# Antibody Fv mutations against a wheat-group PSMD12/CSN4-like domain

The target is a PSMD12/CSN4-like N-terminal domain-containing protein from Triticinae.

Target sequence: MLSGIGLDSEIKMLDDTNKLSKCVQIARLYLEDDDAVNAEAFINKASFLVTNSNQEVLNLQYKVCYGRILDLKSCTSILCYLSN

Starting Fv, numbered sequentially along each chain: VH: QVQLLESGGKLVKPGGSLRLSCAASGFTFSNHNMIWIRQAPGKGLEWISYIYALTGRPIYADSLMGRFTISRDNAKNSLYLQMNSLRTEDTAVYYCARDPITPFLDDDDDGRYSHWGQGTLVTVSS VL: DIVMTQSPLSLPVTPGEPASISCRSSQSLLDSDGFILVEWYLQKPGQSPQLLIYLVSERASGVPDRFSGSGSGTDFTLKISRVEAEDAGVYYCMQRSDYPPTFGGGTKVEIK

Predicted complex (target, then binder):
Amino acid sequence: MLSGIGLDSEIKMLDDTNKLSKCVQIARLYLEDDDAVNAEAFINKASFLVTNSNQEVLNLQYKVCYGRILDLKSCTSILCYLSN
Amino acid sequence: QVQLLESGGKLVKPGGSLRLSCAASGFTFSNHNMIWIRQAPGKGLEWISYIYALTGRPIYADSLMGRFTISRDNAKNSLYLQMNSLRTEDTAVYYCARDPITPFLDDDDDGRYSHWGQGTLVTVSS
Amino acid sequence: DIVMTQSPLSLPVTPGEPASISCRSSQSLLDSDGFILVEWYLQKPGQSPQLLIYLVSERASGVPDRFSGSGSGTDFTLKISRVEAEDAGVYYCMQRSDYPPTFGGGTKVEIK
């Protein structure tokens, strides 16, 4: 029987990490369908997982997720592809 | 210091047009979704329009019936609202606000919807 | 559009006593991704609104811990454990779980 604060905080952090990973997956699927609007909507929703109380841990995870969505967005346009 | 400064509010007649501006400084404007919110005198807050940072896609409240156009110019750190076919019920103080995409990412990001402009008054009256 | 109904419309409070403001949505705000995006704002007299609470219960930067938010589904509450004079103003809830974002009608907190 561990402290509720310590164990509950670790379980919540892992759950939030999994939700961030799902955001990348969902945003990627929308970008593959050329639906940048819904991809951006999921990015904005995911930003709420990074709060004042957890930013030191989750901010790096969010940056990684956000960076991957930017990379996918940059490369899904035929104009982006043709310019290279 | 983060600053948002609305301008362009004035008295206009019904059926007229008006363009509002929101000048932004002290933060990376291109990393923020931007919002227009209005408040009729003595009334509550009404969300009216949103523009995404990454796609630039606008979203409007249905009550606007296609009369308003939100836009942004990232090179000028500016947000705009073009208002057409103005009606007396559009009389309000218009606020701009920012919505960060990457909260806490760099020094100019201090959280959610914590920063609003002071507002600009639009009066629609004959 | 989702209607946010606040109660009470007016709330006179004695300094040092608690206050509670209710906000009810016309439909559940829990979306299929498990997010409930509810925020609380305070507009002091003559000022722009300021954010107090986001994500139902997270305090914005610089907001005193006497402010707390809670709720789920359709029922949301802002509590002030000990009201101070600078807490006077109109409080608004807002949902951004579904488009368009919508505000409650406001609750005017007055210091007696």

All structures and binding outcomes here are computational estimates, and none has been measured.

## VH Phe104Tyr and VL Leu37Tyr

Our calculations indicate that VH Phe104Tyr with VL Leu37Tyr disfavors complex formation relative to the starting design, which remains the reference. Originally, VH Phe104 in CDR-H3 rests against target Val50, and VL Leu37 in CDR-L1 against target Phe48. The mutant cannot be placed reliably. Either greasy contact might resent a larger, more polar side chain, but the two effects cannot be separated.

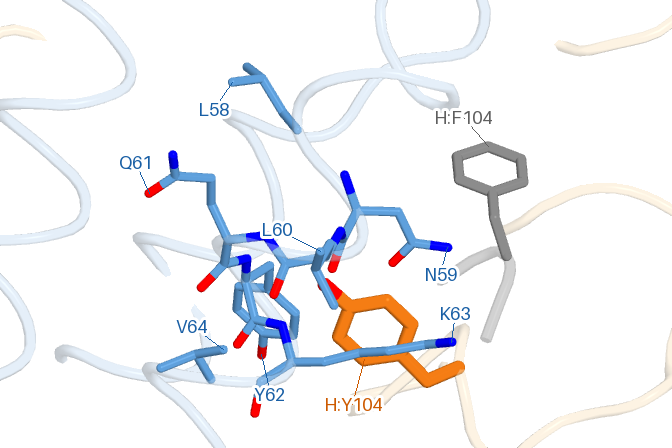
VH Phe104Tyr laid onto the earlier pose near target Tyr62 and Lys63, with the old side chain gray, the new one orange and target residues blue. Only one of the repeated predictions is pictured each time, with dashes for its possible hydrogen bonds; the text follows the consensus of the predictions, so the two can differ.

## VH Phe104Met

The VH Phe104Met mutant has a predicted affinity similar to the reference and is not kept. Methionine lies against target Tyr66 instead of Val50, and VH Asn31 gains a hydrogen bond to Tyr66. A flexible hydrophobic chain apparently serves about as well as the ring.

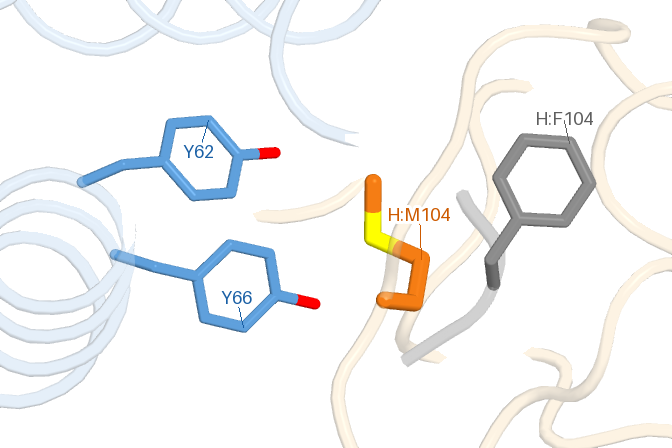
VH Phe104Met near target Tyr62 and Tyr66, with the old binder laid onto the new pose.

## VH Arg112Gly

With VH Arg112Gly, predicted binding deteriorates sharply, so the reference stands. This CDR-H3 arginine hydrogen-bonds to the backbone and side chain of target Ser47 and leans on Phe48. Glycine has no side chain to do either and may loosen the loop, and no dependable pose emerges.

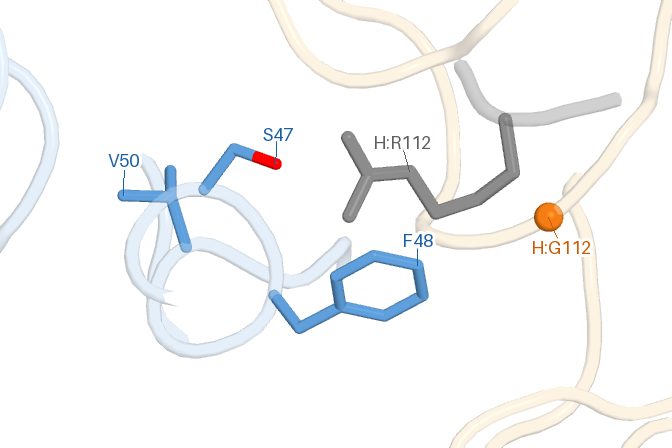
VH Arg112Gly laid onto the earlier pose beside target Ser47, Phe48 and Val50.

## VH Gly56Glu and VL Leu55Asp

Calculations indicate that VH Gly56Glu with VL Leu55Asp favors complex formation, and this mutant becomes the reference. VH Gly56 in CDR-H2 has no stable contact, whereas glutamate reaches target Lys73 to form a salt bridge. In CDR-L2, VL Asp55 gives up the leucine's contact with target Phe48, but VH Pro100 now meets that ring, and VH Arg112 gains a hydrogen bond to the target Asn44 backbone. The new charge pair is a plausible contributor, though neither mutation is tested alone.

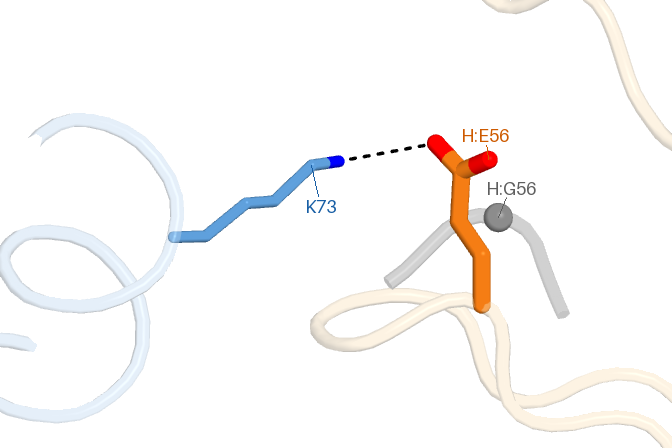
VH Gly56Glu beside target Lys73.

## VH Arg57Ser

The VH Arg57Ser mutant has a far lower predicted affinity than the reference and is dropped. The CDR-H2 arginine lies against target Val37, and with serine the model settles on no trustworthy pose. A shorter side chain may offer less support in this background, but that contact alone hardly explains so large a loss.

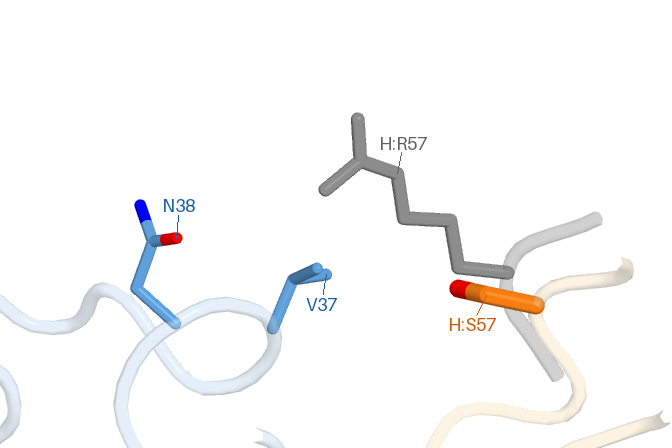
VH Arg57Ser near target Val37 and Asn38.

## VH Leu105Val, VL Asp33Tyr and VL Tyr54Trp

With VH Leu105Val, VL Asp33Tyr and VL Tyr54Trp, predicted binding improves, and all three carry forward. VL Asp33 in CDR-L1 forms salt bridges with target Lys22 and Lys45. Tyrosine trades these for packing against both lysines, Ile26 and Phe42, which suggests that this patch suits a broad ring despite its positive charge.

In the framework, VL Trp54 keeps the tyrosine's contact with target Phe48. VH Val105 loses the leucine's hold on target Tyr66, while VH Pro103 shifts from target Ser47 to Tyr62. The gain belongs to the combination.

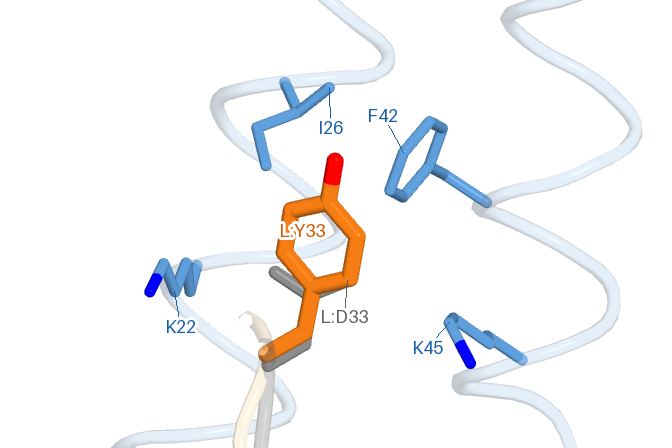
VL Asp33Tyr among target Lys22, Ile26, Phe42 and Lys45.

## VH Ile101Asn and VL Tyr33Asp

Calculations indicate that VH Ile101Asn with VL Tyr33Asp strongly disfavors complex formation, leaving the reference unchanged. VH Ile101 in CDR-H3 sits against target Asn44 and Tyr66, while asparagine only grazes Asn44. VL Asp33 recovers a salt bridge to target Lys45 but abandons Lys22, Ile26 and Phe42. Both mutations remove nonpolar surface, and new backbone hydrogen bonds from CDR-H3 seem not to compensate.

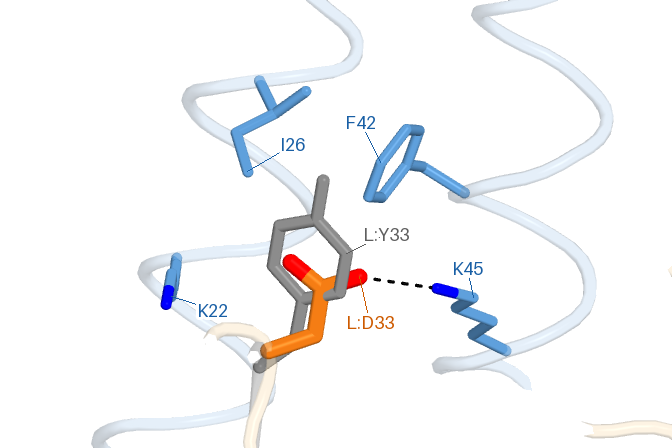
VL Tyr33Asp near target Lys22, Ile26, Phe42 and Lys45.

## VH Ala53Ser and VH Gly111Val

The mutant carrying VH Ala53Ser and VH Gly111Val has a much lower predicted affinity and is set aside. The backbone of VH Ala53 in CDR-H2 hydrogen-bonds to target Glu40, whereas serine merely brushes Glu40 and Lys73. VH Val111 packs against target Phe48, which glycine hardly reaches, but other VH contacts with target Tyr62, Lys63 and Tyr66 disappear. Either a disturbed Glu40 site or a reshaped CDR-H3 could be responsible.

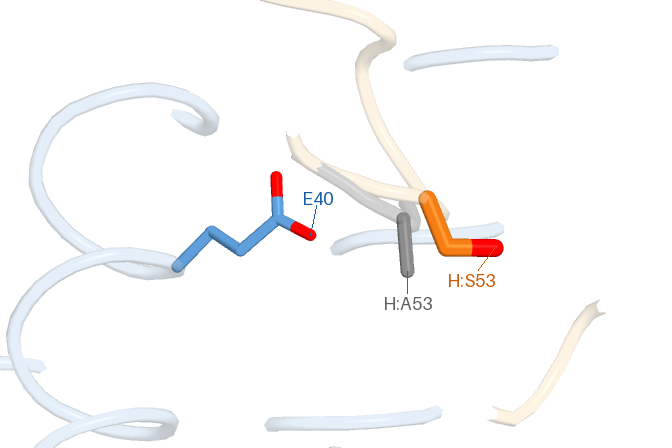
VH Ala53Ser beside target Glu40.

## VH Arg112Lys

With VH Arg112Lys, predicted binding improves, making this mutant the reference. Lysine stays on target Phe48 but drops the arginine's hydrogen bonds to Ser47 and the Asn44 backbone. CDR-H3 resettles: VH Ile101 reaches Phe48, the VH Thr102 backbone bonds to Ser47, and VH Pro103 moves from target Tyr62 to Asn44. Taken with the glycine result, this suggests that a long, positive side chain matters more than arginine's particular hydrogen bonds.

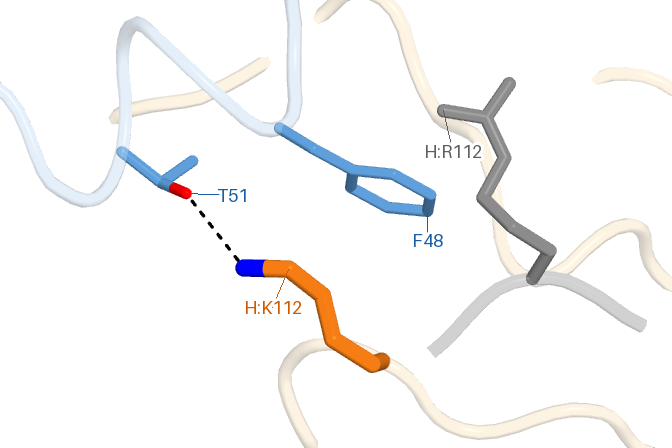
VH Arg112Lys near target Phe48 and Thr51, with the old binder laid onto the new pose.

## VH Tyr52Lys and VH Phe104Trp

Calculations indicate that VH Tyr52Lys with VH Phe104Trp strongly disfavors complex formation, and neither is retained. In the reference, VH Tyr52 of CDR-H2 covers target Glu40, Ala41 and Asn44, and VH Phe104 meets target Tyr66. The mutant has no reliable pose. Lysine could in principle pair with Glu40 but lacks a flat face to lay on the helix, and tryptophan may crowd its site.

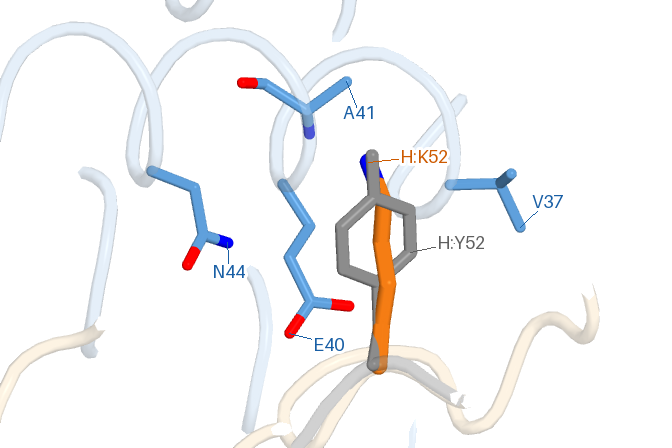
VH Tyr52Lys laid onto the earlier pose near target Val37, Glu40, Ala41 and Asn44.

## VL Tyr33Asp and VL Gly34Leu

The mutant with VL Tyr33Asp and VL Gly34Leu has a far lower predicted affinity, so the reference holds. Aspartate again replaces the tyrosine's broad packing with a salt bridge, this time to target Lys22. VL Leu34 loses the glycine's backbone hydrogen bond to target Lys19 and only skims Lys45. VL Asp31 also loses its salt bridge to Lys45, suggesting a wider disturbance of CDR-L1.

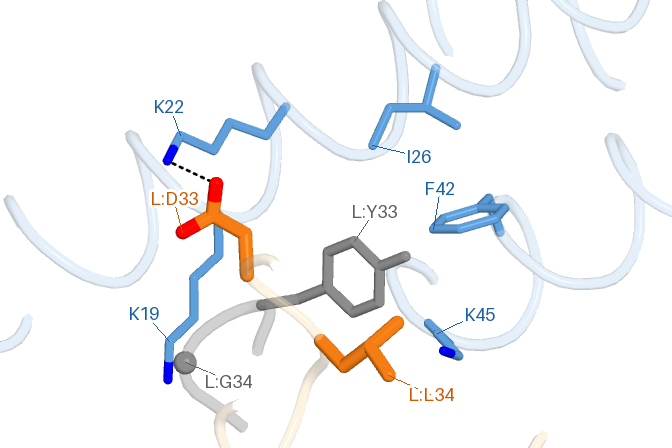
VL Tyr33Asp and Gly34Leu near target Lys19, Lys22, Ile26, Phe42 and Lys45.

## VL Gly34Pro

With VL Gly34Pro, predicted binding falls steeply, and the mutation is discarded. The glycine's backbone bonds to target Lys19, whereas the proline mutant finds no convincing pose. Glycine permits backbone angles that proline and leucine resist, so this CDR-L1 turn may depend on it.

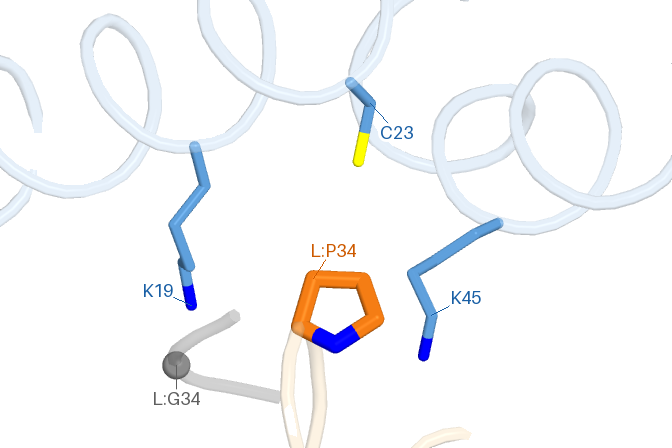
VL Gly34Pro laid onto the earlier pose near target Lys19, Cys23 and Lys45.

## VH Arg57Ser and VH Phe104Lys

Calculations indicate that VH Arg57Ser with VH Phe104Lys favors complex formation, and the pair enters the reference. Serine preserves the contact with target Val37, and lysine, presumably through its aliphatic stem, preserves that with Tyr66. VH Pro103 leaves target Asn44, and VH Asp106 loses a salt bridge to target Lys63, so the contacts do not explain the gain. Arg57Ser alone fares very poorly in an earlier background, so its effect appears to depend on Lys104 or the other intervening mutations.

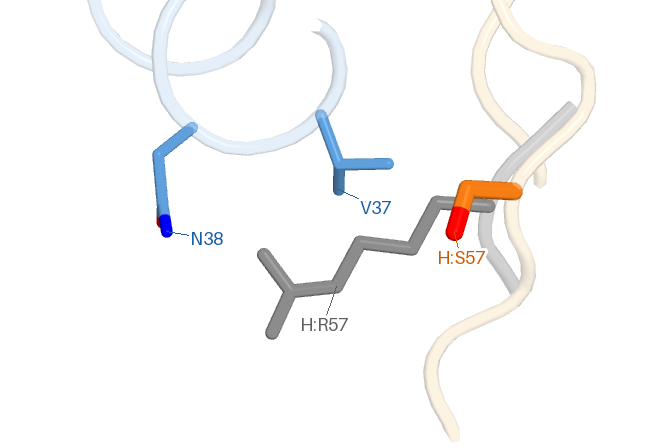
VH Arg57Ser near target Val37 and Asn38.

## VL Ile36Thr, VL Glu58Asp and VL Ser97Thr

The mutant combining VL Ile36Thr, VL Glu58Asp and VL Ser97Thr has a predicted affinity close to the reference and is not adopted. These positions, in CDR-L1, CDR-L2 and CDR-L3 respectively, make no lasting target contact before or after, which fits the neutral result.

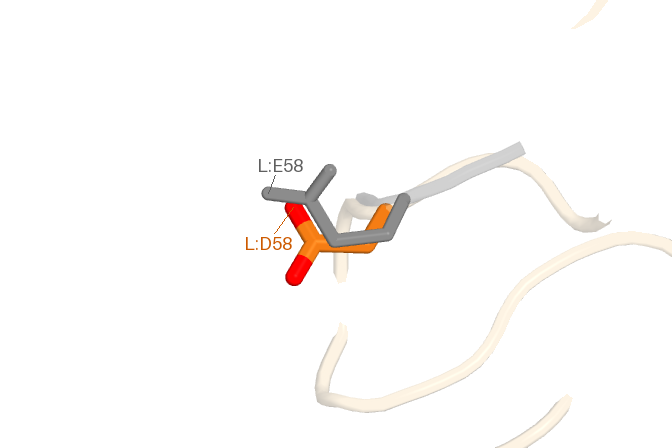
VL Glu58Asp, with no target residue close enough to be drawn.

## VH Asn31Gly, VH Tyr52Leu and VL Tyr33Thr

With VH Asn31Gly, VH Tyr52Leu and VL Tyr33Thr, predicted binding deteriorates, and the reference stays. VH Gly31 in CDR-H1 loses a marginal contact with target Tyr66, and VH Leu52 keeps target Glu40 but not Ala41. VL Thr33 retains target Lys22 and Phe42 and adds Cys23, but misses Ile26 and Lys45. Every side chain shrinks, so reduced coverage is a likely cause, though no single mutation can be blamed.

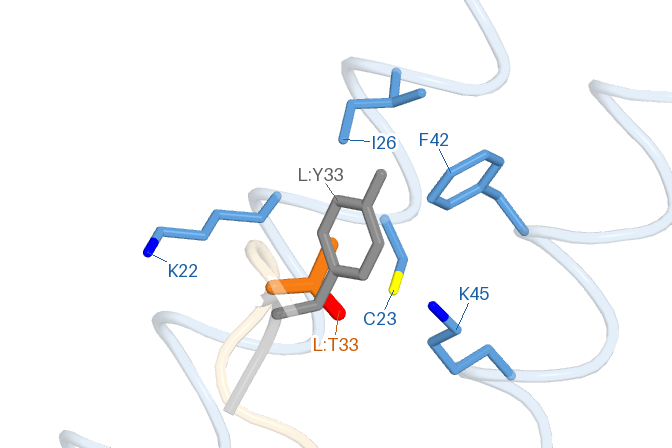
VL Tyr33Thr near target Lys22, Cys23, Ile26, Phe42 and Lys45.

## VH Lys112Tyr

Calculations indicate that VH Lys112Tyr strongly disfavors complex formation, so lysine stays. Tyrosine still lies against target Phe48 and adds a hydrogen bond to Ser47. However, VH Thr102 and Pro103 lose their backbone bonds to target Ser47 and Tyr62, and VH Lys104 leaves Tyr66. A flexible, positive residue may help organize this aspartate-rich loop in a way that neither tyrosine nor glycine can.

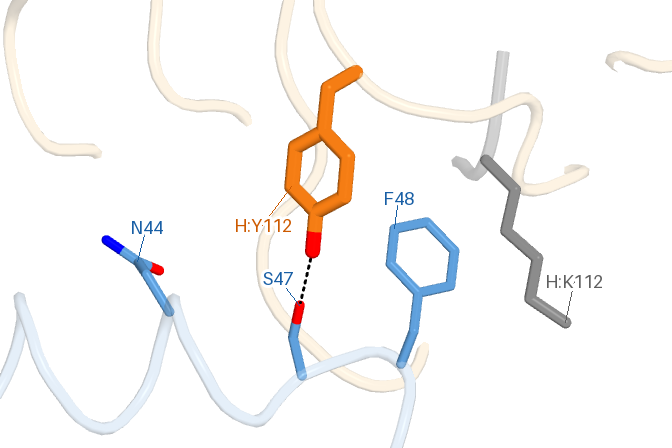
VH Lys112Tyr near target Asn44, Ser47 and Phe48, with the old binder laid onto the new pose.

## The resulting design and what the target wants

The best design carries VH Gly56Glu, Arg57Ser, Phe104Lys, Leu105Val and Arg112Lys, with VL Asp33Tyr, Tyr54Trp and Leu55Asp. It is predicted to bind far better than the start, with a confidently modelled interface.

Final sequence: VH: QVQLLESGGKLVKPGGSLRLSCAASGFTFSNHNMIWIRQAPGKGLEWISYIYALTESPIYADSLMGRFTISRDNAKNSLYLQMNSLRTEDTAVYYCARDPITPKVDDDDDGKYSHWGQGTLVTVSS VL: DIVMTQSPLSLPVTPGEPASISCRSSQSLLDSYGFILVEWYLQKPGQSPQLLIWDVSERASGVPDRFSGSGSGTDFTLKISRVEAEDAGVYYCMQRSDYPPTFGGGTKVEIK

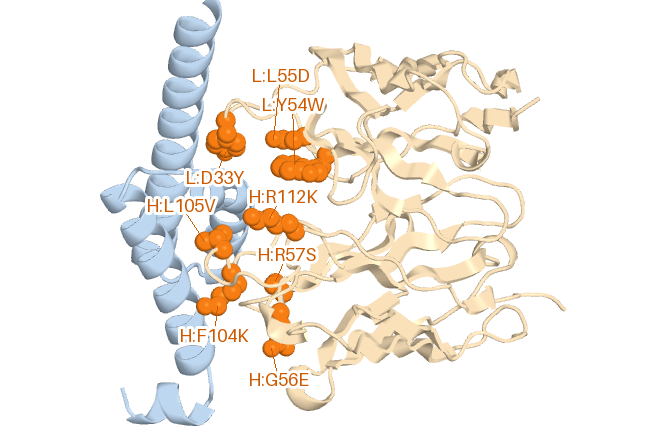
The whole final complex, with the target pale blue, the binder pale orange and side chains that differ from the start as orange spheres.

The predictions favor a binder that spreads across the target's helices. Target Glu40 takes backbone hydrogen bonds from VH Ala53, Leu54 and Thr55, with the ring of VH Tyr52 alongside. Nearby, VH Asn33 bonds to target Asn44, and an acid at VH 56 pairs with Lys73.

Target Phe48 is covered by an aromatic at VL 54 and a long, positive residue at VH 112, preferably lysine. The CDR-H3 backbone bonds to target Ser47 and Tyr62, while VH Ile101 and Val105 supply nonpolar packing. VH 104 can meet target Tyr66 without a ring. Around target Lys22, Ile26, Phe42 and Lys45, the favored arrangement is tyrosine at VL 33, aspartate at VL 31 and glycine at VL 34.

The predictions argue against glycine or tyrosine at VH 112 and proline at VL 34. Less directly, because these come only in combinations, they discourage replacing the tyrosines at VH 52 and VL 33 or enlarging the ring at VH 104. Serine at VH 57 is favored only alongside Lys104 in the later background, and should not be assumed to transfer alone.